Scientist: How does a small protein grip a surface where greasy side chains lie among arginines, each wanting a different kind of partner? That is the problem posed by this site on a bacterial PTS sugar transporter subunit IIA.

The target sequence is MPTAPFADPKIEPHLESHLRPTLFIPELRNKRKFSVLEEMVAHLAEQKVTRQAGSVLEVLRQREALGSTGVGKGIAIPHGRSTMVAERAVLLARSTRGIEFDAADGNPVHLCFLIVAPPTERDPVYLQLLAEIVRSVRLARTRQRLLEASDFDSIRSILLGQVAHE

The starting minibinder is MKFDKNKIFKAIENIFEFSEEEILEVLKEVLPGSEIYDLYVHAFRYLWKLSEEEDDDDDDDDENKKFIFNFIKILFTELLAF

Colleague: The binder faces it mainly with its third and fourth helices and the acidic loop between them. All structures here are models, and all binding outcomes are computed from them rather than measured.

Scientist: True or false: relative to the starting design, the binder substitutions Y40→V + H42→V would favor binding.

Colleague: False; they are predicted to disfavor it. Both sit in helix 3. Y40 rests against target L127, which valine hardly reaches, while V42 keeps histidine's contact with target F6 and adds P5. Lost packing or valine's poor helix propensity could be responsible, but neither substitution is isolated.

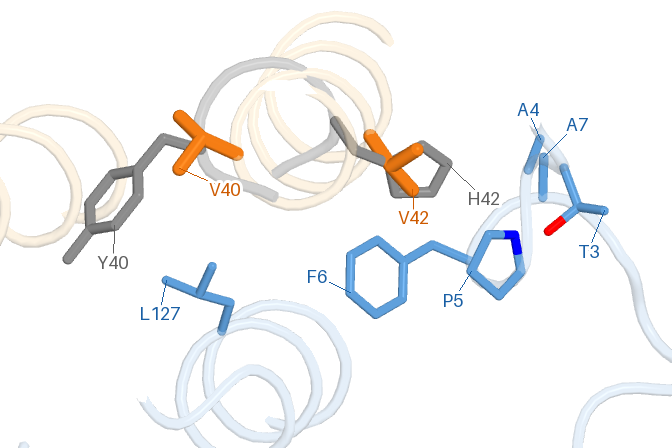
Y40→V + H42→V near target P5, F6 and L127, with old side chains gray, new ones orange and target residues blue. The close-ups each come from a single predicted structure, whose polar contacts are dashed; a bond that most other predictions lack is treated as absent in the text.

Scientist: Is binding lost with L47→T + L75→R?

Colleague: Yes, predicted binding declines sharply. Threonine gives up L47's contact with target V134. In helix 4, L75 leans on target L130; arginine instead pairs with target D123 and touches Y126, but approaches the like-charged R81. Trading away nonpolar packing probably outweighs the new salt bridge.

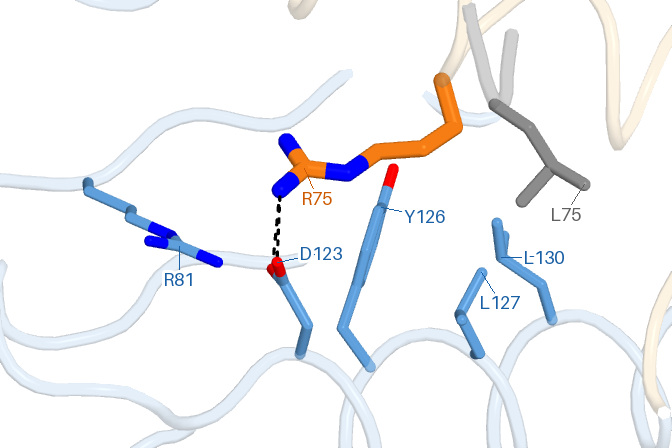
L75→R with target R81, D123, Y126 and L130.

Scientist: How would E78→D change engagement with the target?

Colleague: It strengthens engagement in the model, and this mutant becomes the current lead. Aspartate, in helix 4, keeps the salt bridge to target R63 and hydrogen bonds to H79 and Y126, though it stops packing against Y126. The shorter side chain may hold that network with less flexibility to surrender. Binder A43 also gains contact with target L127.

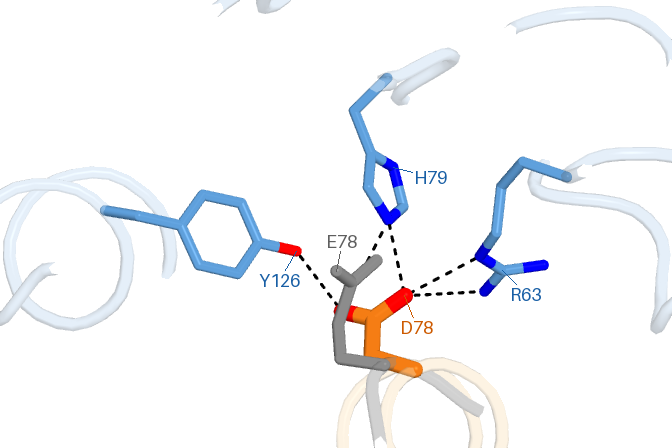
E78→D with target R63, H79 and Y126.

Scientist: True or false: with E17→D, the binder no longer binds as well as the current lead.

Colleague: False; it should bind about as well. This position in helix 1 makes no lasting target contact with either acid. We keep the current lead, as we do after any tie.

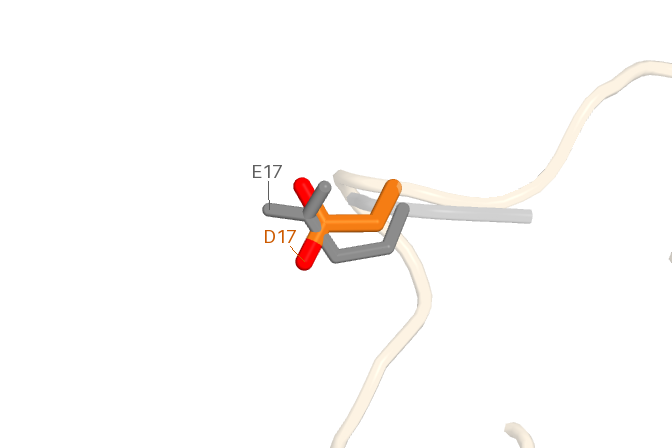
E17→D, with no target residue near enough to draw.

Scientist: I'm worried L50→M might wreck binding. Should I be?

Colleague: No, the prediction barely moves. In helix 3, leucine touches target V134, and flexible methionine extends to R135 and R138 as well. The extra contact brings no evident benefit.

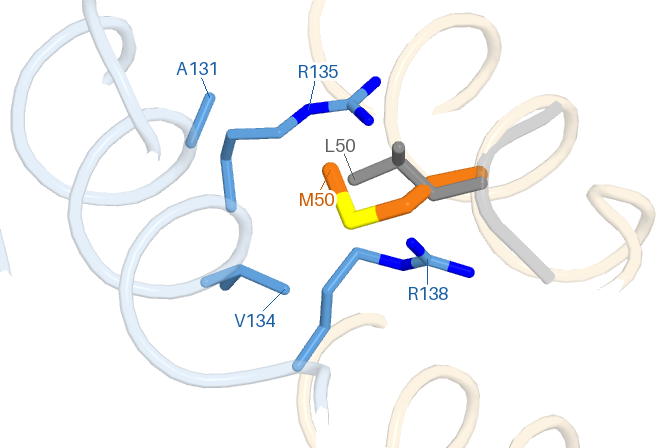
L50→M with target V134, R135 and R138.

Scientist: True or false: L50→I + D59→L would favor binding.

Colleague: False; modelled binding is essentially unaffected. Isoleucine reaches the same target residues as methionine. Leucine forfeits D59's salt bridges to target K73 and R143, but binder D58 picks up K73, so neighboring acids in the loop may compensate.

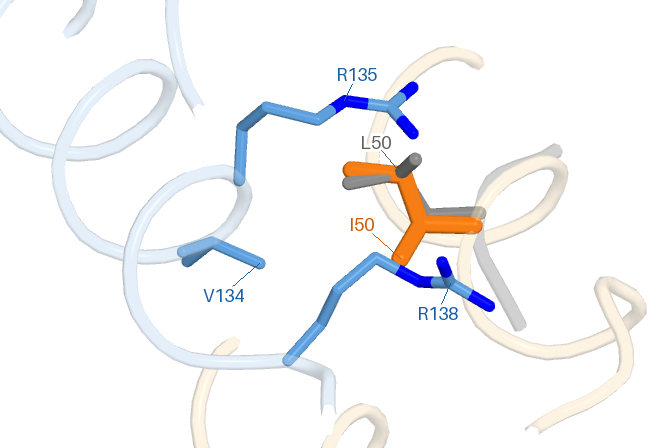
L50→I with target V134, R135 and R138.

Scientist: Is binding lost with L47→P + F82→L?

Colleague: Yes, it is expected to decline. The binder shifts position, P47 meets target R138 instead of V134, and helix 3 loses contacts with target P124, L127 and A131. Neither residue at the binder's terminal position 82 holds the target. I suspect proline distorts the helix, though the pair cannot prove it.

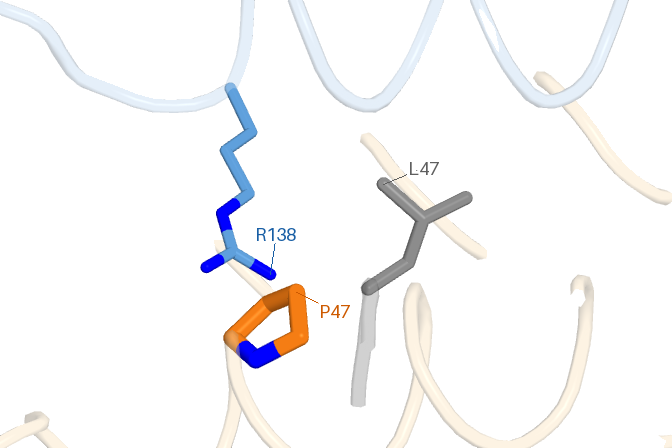
L47→P near target R138, with the old binder overlaid on the new pose.

Scientist: How would Y40→P change engagement?

Colleague: It weakens predicted engagement. Proline still touches target L127, but binder A43 loses that residue, F67 loses target R138, and L75 loses target L130. Proline lacks the backbone hydrogen that helices rely on, so it may unsettle the packing of both helices.

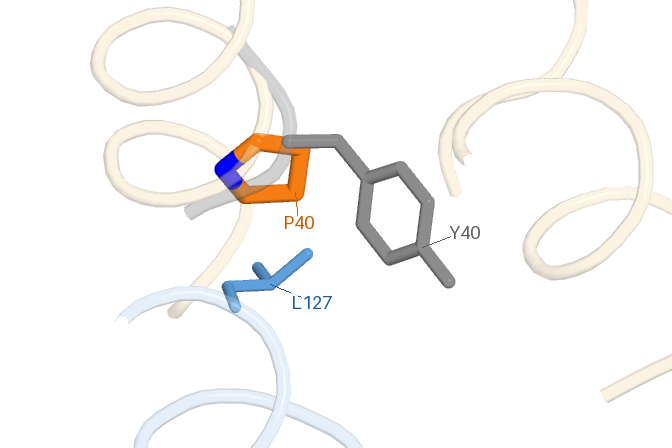
Y40→P with target L127.

Scientist: True or false: with L39→E + Y46→A, the binder falls behind the current lead.

Colleague: False; computed binding is about equal. In helix 3, L39 packs against target F6 and P124; glutamate keeps P124 and forms a salt bridge with R122. Alanine loses Y46's hydrogen bond to target R135 and only grazes A131. A gain may offset a loss, or both may matter little.

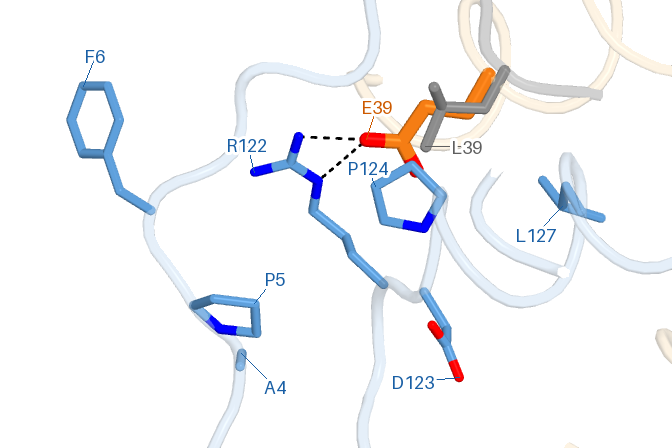
L39→E with target F6, R122 and P124.

Scientist: Should I worry about D56→T?

Colleague: No, it seems to leave binding alone in the model. Threonine drops this loop residue's salt bridge to target R141 and replaces it with nothing. Such pairs on flexible loops often contribute little because water competes for both charges.

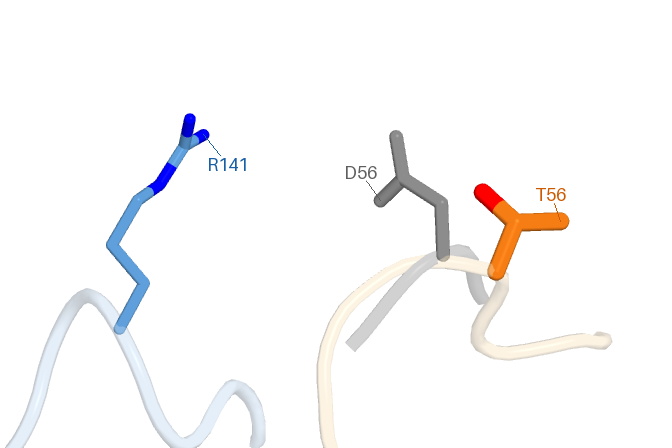
D56→T with target R141.

Scientist: True or false: L39→F would favor binding.

Colleague: False; no real change is predicted. The ring keeps leucine's contact with target P124 but loses F6, so added nonpolar bulk appears to earn nothing here.

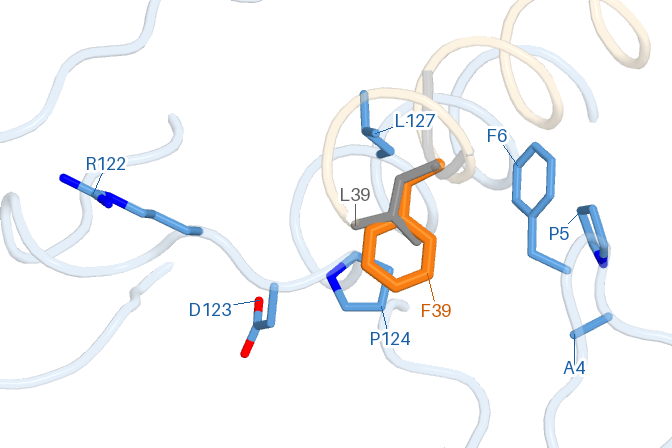
L39→F with target F6 and P124.

Scientist: Is binding lost with L39→F + I74→Q?

Colleague: No, it is expected to hold. F39 again touches target P124. In helix 4, glutamine preserves I74's packing against target T69, V71 and I77, adding hydrogen bonds to R63 and the S68 backbone. Since L39→F alone is neutral, position 74 apparently tolerates a slim polar residue whose amide finds partners.

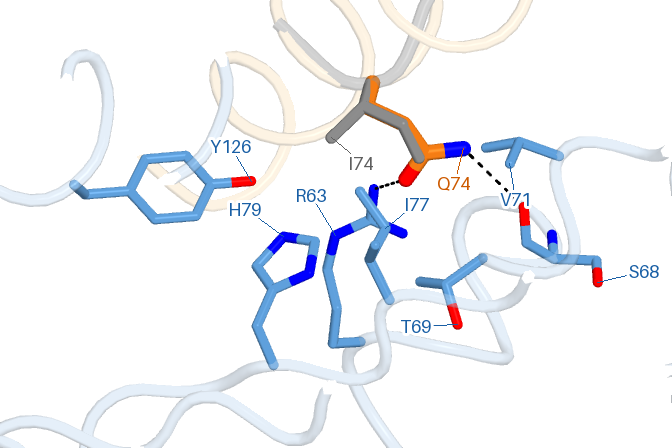
I74→Q with target R63, S68, T69, V71 and I77.

Scientist: How would F71→T change engagement?

Colleague: Modelled engagement stays about the same. This helix 4 ring spans target V71, I77, L130 and V134, whereas threonine reaches only L130 and V134. Binder I74 also loses target I77, while L47 gains A131. The contacts don't explain why so much packing is dispensable.

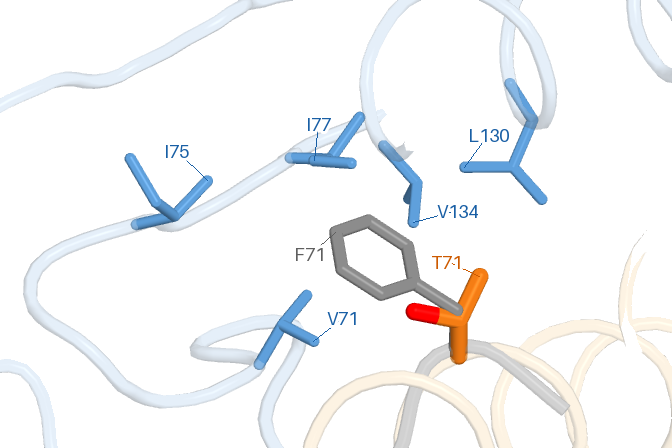
F71→T with target V71, I77, L130 and V134.

Scientist: True or false: with Y40→F + D78→L, the binder no longer matches the current lead.

Colleague: True, it is predicted to bind far less well. Phenylalanine retains tyrosine's contact with target L127. Leucine packs against target Y126 but abandons aspartate's salt bridge to R63 and hydrogen bonds to H79 and Y126. That missing network is the likelier cause, although the substitutions are not separated.

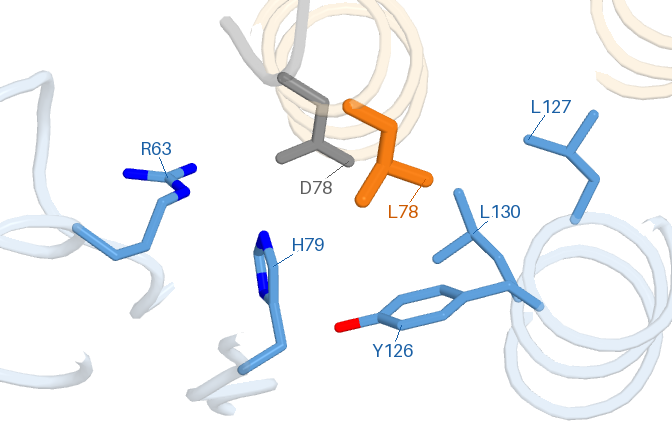
D78→L with target R63, H79 and Y126.

Scientist: Might I74→W wreck binding?

Colleague: Yes, predicted binding worsens greatly. Tryptophan leaves target V71, spreads onto H79, Y126 and L130, and hydrogen bonds to H79 and the I77 backbone. Meanwhile binder D78 loses its packing on target H79 and switches its salt bridge from R63 to R81. The large ring probably crowds the acid out of place, a problem slender glutamine avoids.

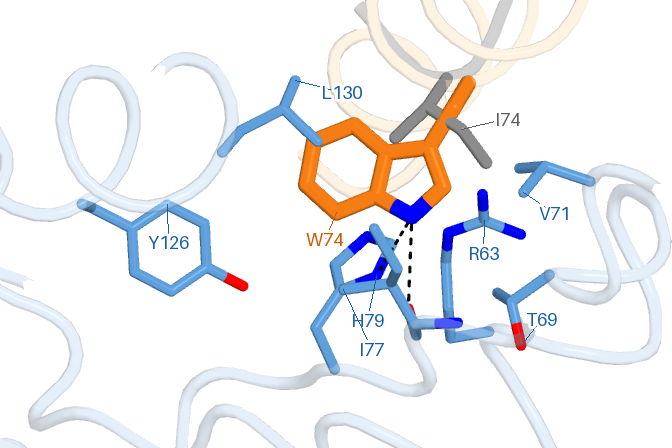
I74→W with target R63, V71, I77, H79, Y126 and L130.

Scientist: True or false: E35→P + L39→D would favor binding.

Colleague: True, by prediction, and this mutant becomes the current lead. E35, in the loop before helix 3, has no stable target contact in the previous lead. Proline packs against target E121 and R122, with a backbone hydrogen bond to R122. Aspartate exchanges L39's packing on target F6 and P124 for a salt bridge to R122. Proline may steady the approach to the helix, but neither substitution earns sole credit, especially as E39 makes that bridge in a mutant that only ties.

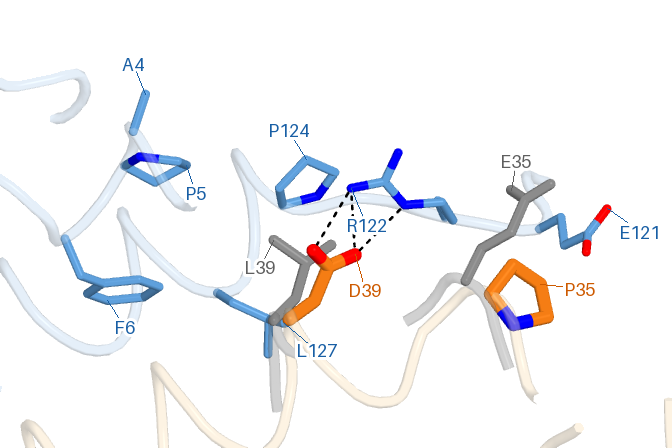
E35→P + L39→D with target F6, E121, R122 and P124.

Scientist: Which design comes out best overall?

Colleague: The one carrying E35→P + L39→D + E78→D. It has a confidently modelled interface and is predicted to bind far better than the start.

Its sequence is MKFDKNKIFKAIENIFEFSEEEILEVLKEVLPGSPIYDDYVHAFRYLWKLSEEEDDDDDDDDENKKFIFNFIKILFTDLLAF

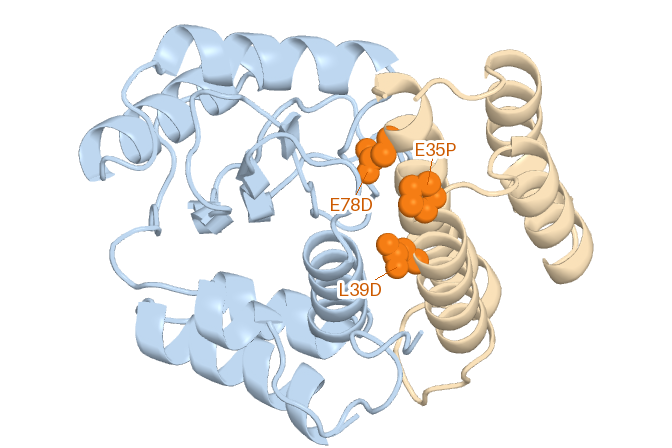
The final complex, with target pale blue, binder pale orange and side chains changed from the start as orange spheres.

Scientist: So what does this target want from a binder?

Colleague: The predictions favor a short acid at binder position 78, facing target R63, H79 and Y126, and the pairing of P35 and D39 beside target R122. They favor keeping binder Y40, L47 and L75 against target L127, V134 and L130, though the evidence for those leucines comes from paired substitutions. Binder F67 also packs broadly around target V71 and V137, but is untested.

Position 74 suits a modest side chain, isoleucine or glutamine. Positions 50 and 71 allow some latitude, and individual loop acids appear expendable. The predictions argue against proline at 40 or 47, great bulk at 74, and probably a positive charge at 75 or a greasy replacement for the acid at 78.